User: The target is the Regulator of ribonuclease activity B domain-containing protein from Paracoccaceae.

Target sequence: MFGLFKKKTRANKNDAVRKALAGYGDDGTRPRHVIHFAYAKKGGQDAAAAEEIIRRYLAPDVLEPAEVGDGIRFEQNREVASAEFDAMTDGLERDLAEIGWEYDGWECAVETGEEE

Starting nanobody, numbered sequentially along the chain: QVQLVESGGGLVQAGGSLRLSCAASGFTASSKIMGWYRQAPGKQRELVAAIDGGNGTDYADFVKGRFTISRGNAKNTVYLQMNSLSVEDTAVYYCATPYVLSRDGLPFLYWGQGTQVTVSS

Expert: Every structure and effect on binding here is a computed prediction, not a measurement.

User: What does Y99F do in the nanobody's CDR3?

Expert: It ranks far worse than the start. Binder Tyr99 hydrogen-bonds to target His33 and packs against it, Glu107, Cys108 and Ala109. Phenylalanine keeps the ring but lacks the hydroxyl, and the variant has no reliable predicted pose. The hydroxyl's bond may be important in this setting.

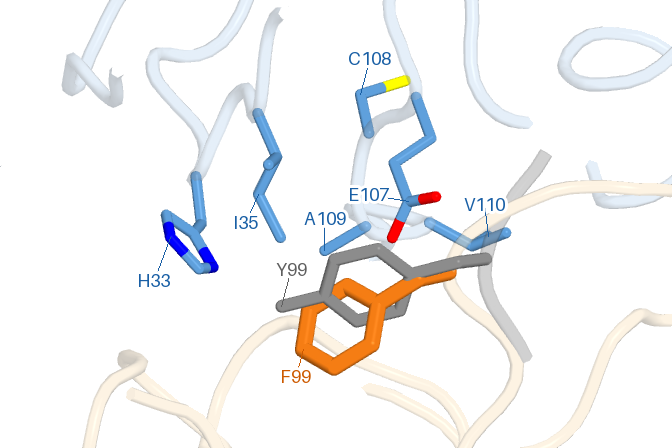
Y99F is overlaid on the earlier pose near target His33, Ile35 and Glu107, with the old side chain gray, the new one orange and target residues blue. Throughout, dashed lines are the polar contacts of just the one model drawn; the description keeps to bonds found in a majority of the models.

User: What about S31T/D52T/Y99L/V100S?

Expert: Computed binding drops sharply. Binder Val100 normally sits against target Val17, Ala20 and Leu21 while pairing its backbone with Cys108. Serine probably suits that hydrophobic patch poorly, and leucine at 99 removes both ring and hydroxyl. No convincing complex emerges, however, and the four substitutions cannot be separated.

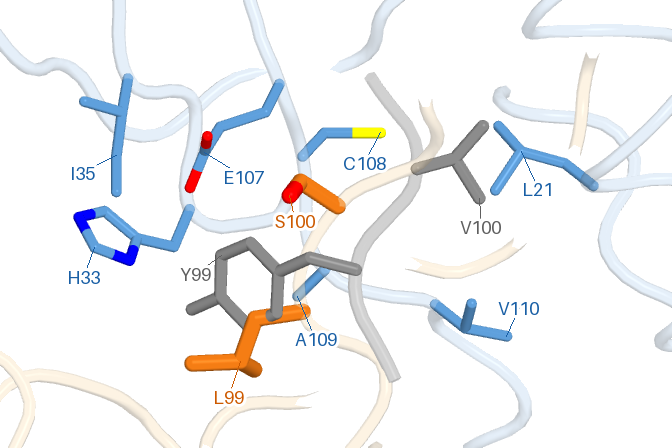
V100S and Y99L are laid onto the earlier pose beside target Leu21, His33 and Cys108.

User: How does G26Q/F27M/S31T/Y110F fare?

Expert: It underperforms badly in silico. In the starting binder, Gly26 and Phe27 lie by target His33, Ser31 hydrogen-bonds to target Glu111, and Tyr110 to target Glu107. Phenylalanine cannot make that last bond, but with the pose uncertain, any of these changes could contribute.

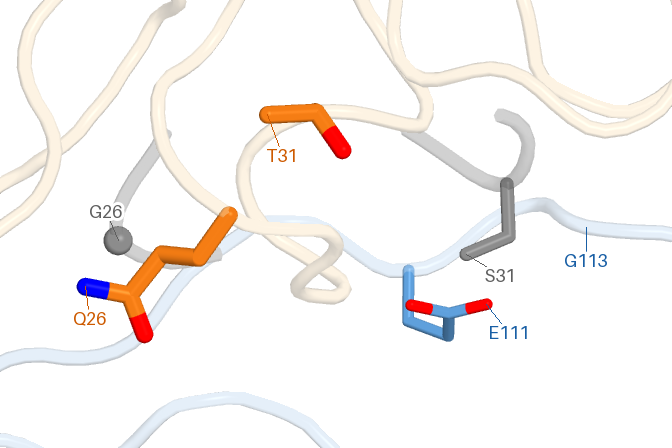
S31T and G26Q are superimposed on the earlier pose with target Glu111 and Gly113.

User: And S31Y alone?

Expert: This is predicted to be very damaging. Ser31 in CDR1 bonds to target Glu111 and pairs its backbone with Thr112 and Gly113. The tyrosine variant cannot be placed confidently, perhaps because a bulky ring does not fit this close approach to the target loop.

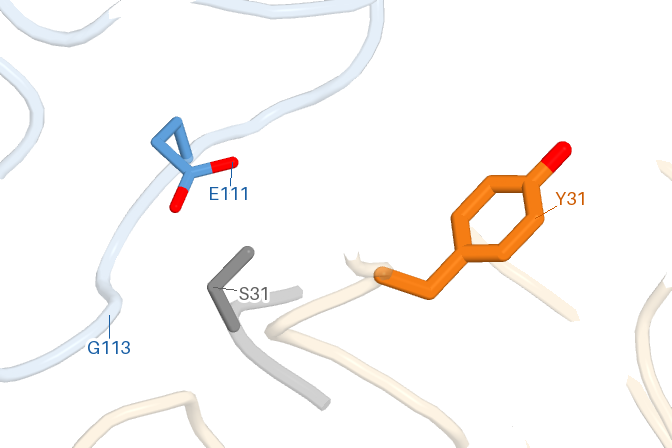
S31Y is shown on the earlier pose next to target Glu111 and Gly113.

User: What happens with S31T/D52N/N55D/L101I?

Expert: It ranks far below the start. Binder Asp52 and Leu101 originally only graze the target, and Asn55 makes no lasting contact. Ser31 is the most engaged of the four, making branched threonine a suspect, but that substitution is not isolated and there is no dependable pose to inspect.

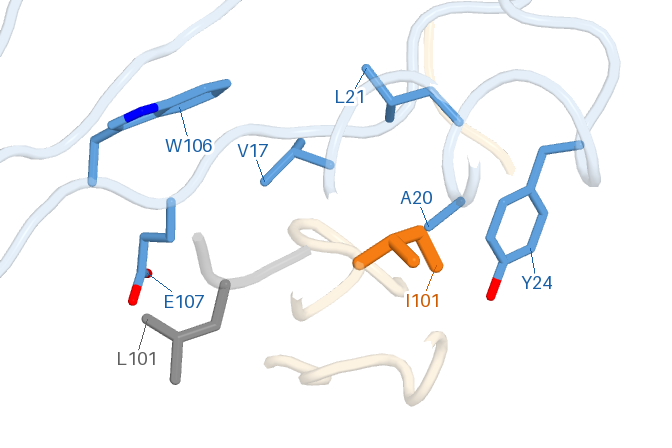
L101I is overlaid on the earlier pose near target Val17, Trp106 and Glu107.

User: What does G105M do?

Expert: Computed binding falls steeply. Gly105 in CDR3 brushes the target helix at Ala16, Val17 and Ala20, whereas the methionine variant finds no clear placement. There may be too little room for a side chain, or the loop may need glycine's backbone freedom.

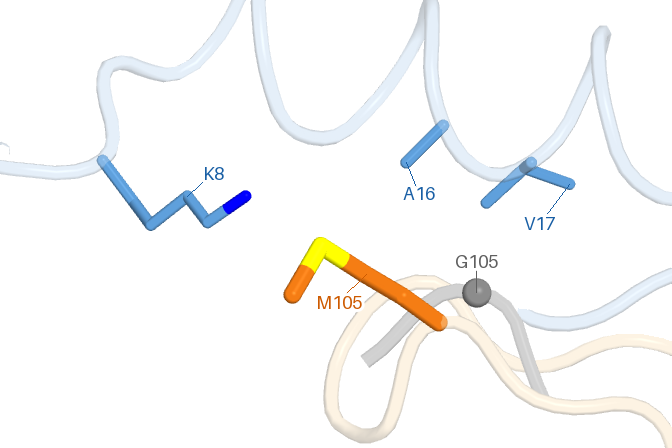
G105M appears with target Lys8, Ala16 and Val17.

User: How about T28N in CDR1?

Expert: It is predicted to be tolerated, ranking about the same. Binder Thr28 has no steady partner, while asparagine hydrogen-bonds to target Glu115. A bond so near the chain's probably mobile end may be worth little. The starting sequence remains the working design.

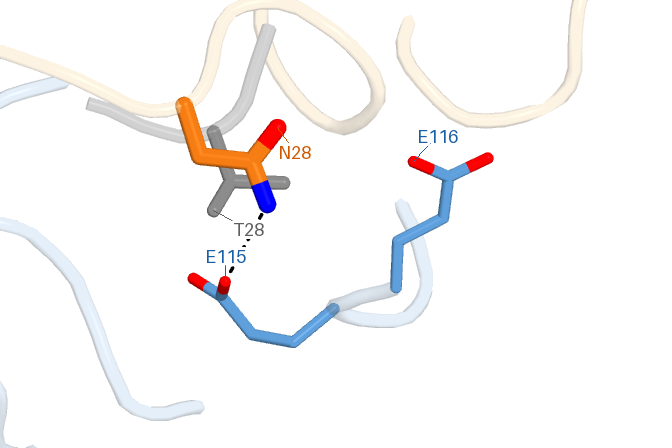
T28N is shown beside target Glu115 and Glu116.

User: And S102A?

Expert: The variant ranks much worse. Ser102 in CDR3 rests against target Trp106 and bonds to its backbone through both its own backbone and its hydroxyl. Alanine removes the hydroxyl and leaves no trustworthy pose, suggesting that this small polar group helps fasten the loop to the target strand.

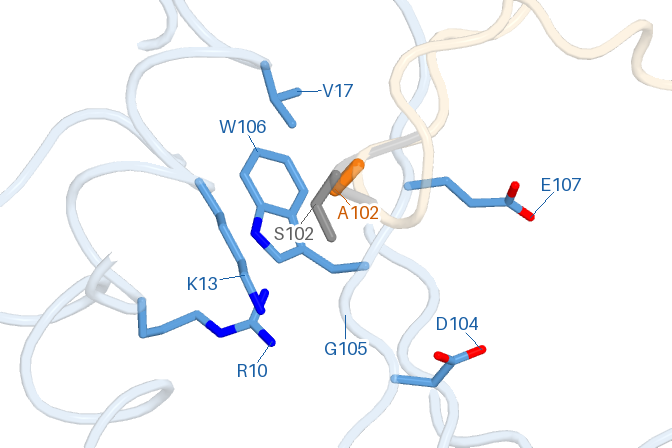
S102A is shown among target Lys13, Asp104 and Trp106.

User: What comes of F108Y?

Expert: It outperforms the start in silico and becomes the working design. Phe108 in CDR3 packs against target Glu107; tyrosine keeps that contact and adds a hydrogen bond to the same residue, a plausible source of the gain.

Elsewhere, binder Pro98 and Ser31 gain backbone bonds to target Val110 and Thr112, respectively. Binder Tyr110 loses its bond to target Glu107, Tyr99 its packing there, and Phe27 its contact with target His33.

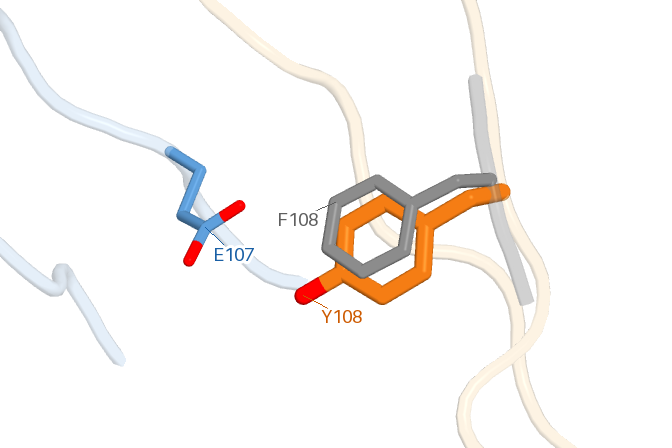
F108Y is shown with target Glu107.

User: What does F27Q/S31Y/Y99F/Y110K do on that background?

Expert: Computed binding goes up, and all four substitutions enter the working design. Binder residue 31 leaves the target's Glu111 to Gly113 loop and, as tyrosine, hydrogen-bonds to His33 and packs against it and Ala109. Binder Phe99 loses its bond to target His33 but extends its packing to Ile35 and Glu107. Lys110 forms a salt bridge with target Glu107 where Tyr110 had disengaged, and Gln27 grazes target Val62. The framework also gains contacts, from Gln1 to target Glu75 and from Lys75 to target Glu115.

S31Y and Y99F are each very damaging alone in the starting design's predictions. They may compensate here, with Tyr31 taking over the bond to target His33, although the other substitutions, including the earlier F108Y, could matter too.

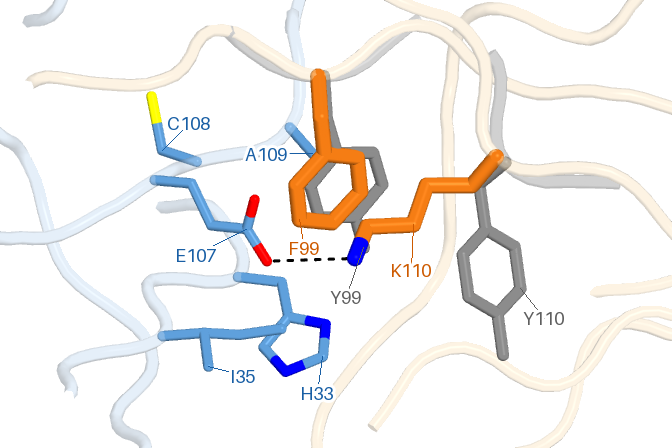
Y99F and Y110K appear with target His33, Ile35 and Glu107.

User: What does T28N do in this working design?

Expert: Here it ranks better and is kept. Binder Thr28 only skims target His33 and Asn77, whereas Asn28 packs against His33. The same substitution earlier reached target Glu115 without benefit, so its value seems to depend on how CDR1 sits.

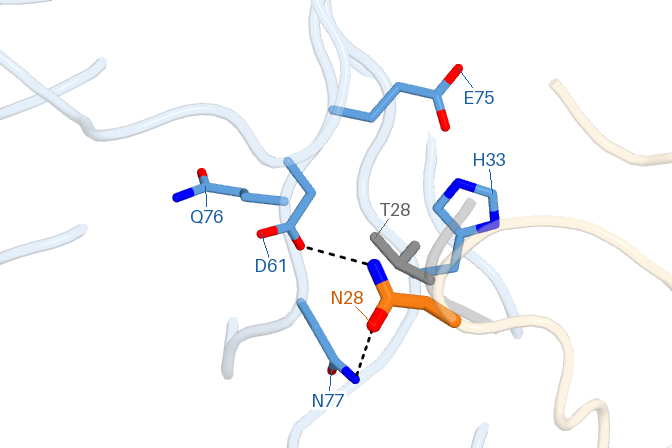
T28N is shown near target His33, Glu75 and Asn77.

User: How does K32Y compare?

Expert: It ranks far worse than the working design. Lys32 in CDR1 lies against target Glu111, and tyrosine keeps that contact while adding Ala109, so the contacts do not explain the drop. Losing a positive charge beside an acidic target loop is one possibility.

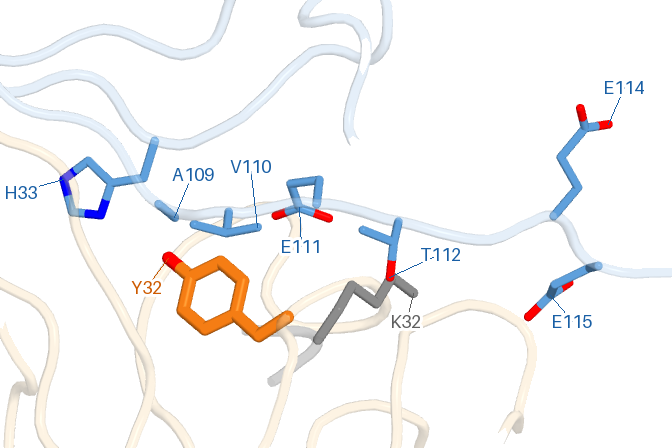
K32Y appears with target Ala109, Glu111, Glu114 and Glu115.

User: And R103Y?

Expert: Computed binding goes down. Arg103 in CDR3 forms a salt bridge with target Asp104, while the uncharged tyrosine finds no stable partner. Losing the charge pair is the likely cost, and arginine stays.

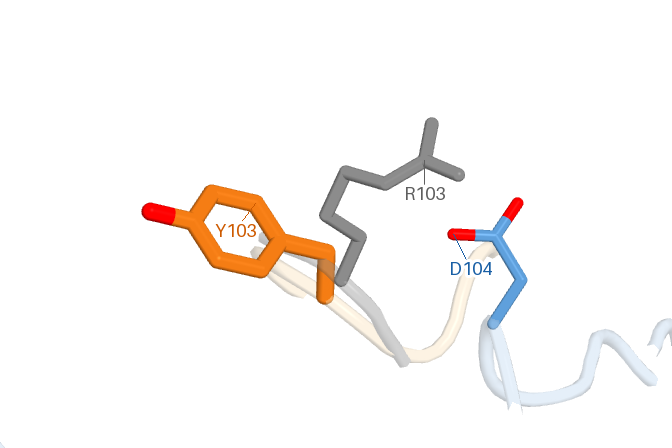
R103Y is shown with target Asp104.

User: What about L101S?

Expert: It is predicted to be advantageous and joins the working design. At this CDR3 position, both leucine and serine make only glancing contact with target Val17, Trp106 and Glu107, so the contacts offer no explanation. A small polar residue may simply suit a spot where leucine is poorly buried.

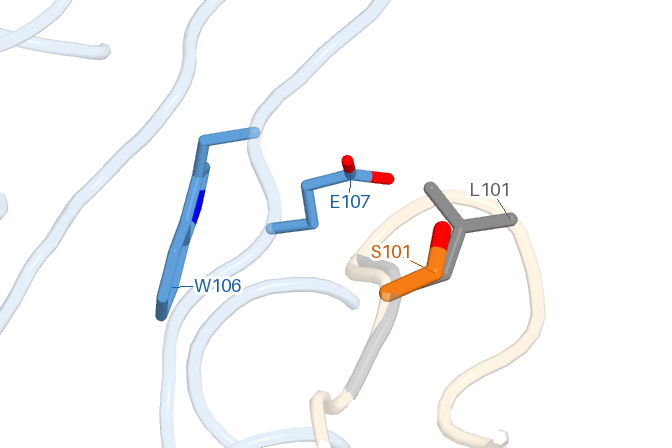
L101S is shown beside target Trp106 and Glu107.

User: How does I33W fare?

Expert: It underperforms in silico and is dropped. The binder's Ile33, in CDR1, packs against target Val110 and Thr112, while tryptophan retains only a faint touch on Thr112. The large ring probably cannot settle where the compact, branched side chain fits.

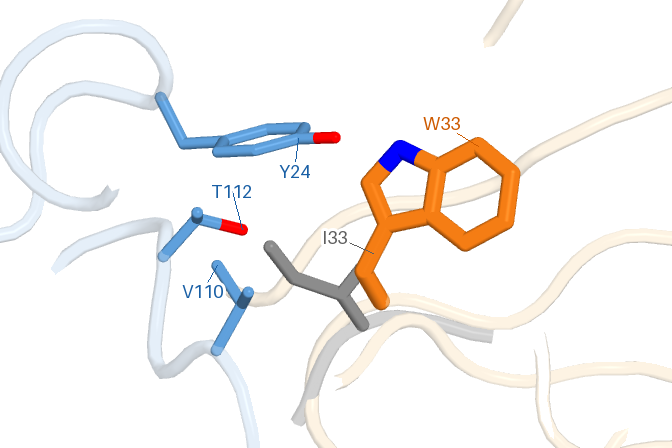
I33W appears with target Tyr24, Val110 and Thr112.

User: What happens with Q27F/Y31T/D52T/P98L?

Expert: This variant ranks far worse. Binder Thr31 bonds to target Glu111 and Thr112, giving up Tyr31's hold on His33 and Ala109. Binder residue 27 moves from target Val62 to His33, Thr52 packs against target Thr112, and Leu98 keeps proline's contacts. Meanwhile binder Asn28 loses target His33, and Gln1 loses target Arg73 and Glu75.

CDR1 appears to return toward its starting arrangement, which may suit Phe99 poorly, but no single substitution can be blamed.

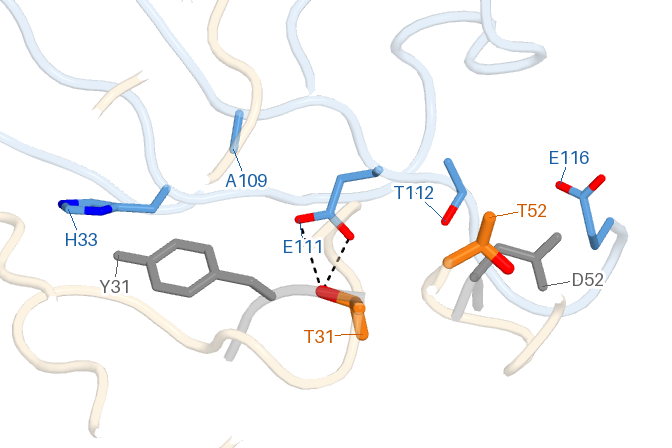
Y31T and D52T are shown with target His33, Ala109, Glu111 and Thr112.

User: Which design ranks best overall?

Expert: The one carrying F27Q/T28N/S31Y/Y99F/L101S/F108Y/Y110K, which ranks far better than the start and has a confidently predicted interface.

Its sequence is: QVQLVESGGGLVQAGGSLRLSCAASGQNASYKIMGWYRQAPGKQRELVAAIDGGNGTDYADFVKGRFTISRGNAKNTVYLQMNSLSVEDTAVYYCATPFVSSRDGLPYLKWGQGTQVTVSS

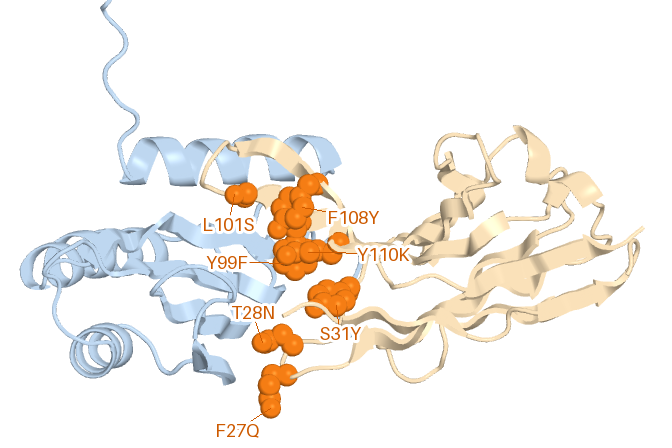
The whole final complex shows the target in pale blue and the binder in pale orange, with side chains that differ from the start as orange spheres.

User: What does this target want from a binder?

Expert: The predictions favor a CDR3 whose backbone pairs with target Trp106, Cys108 and Val110, here through binder Ser102, Val100 and Pro98. Position 102 appears to need its hydroxyl. Hydrophobic Val100 covers target Val17, Ala20 and Leu21, while binder Pro98 and Pro107 lean on target Tyr24.

The target's acidic residues favor positive charges and hydrogen-bond donors: binder Arg103 for Asp104, Tyr108 and Lys110 for Glu107, and Lys32 near Glu111. Target His33 seems to want aromatic packing plus a hydroxyl, supplied in the best design by binder Phe99 and Tyr31, with Asn28 alongside.

On the binder, the predictions also favor serine over leucine at 101, and argue against extra bulk at Ile33 or Gly105 and against trading Lys32 or Arg103 for tyrosine. Positions 31 and 99 are best considered together, since substitutions that lower computed binding alone can belong to a better-ranked combination.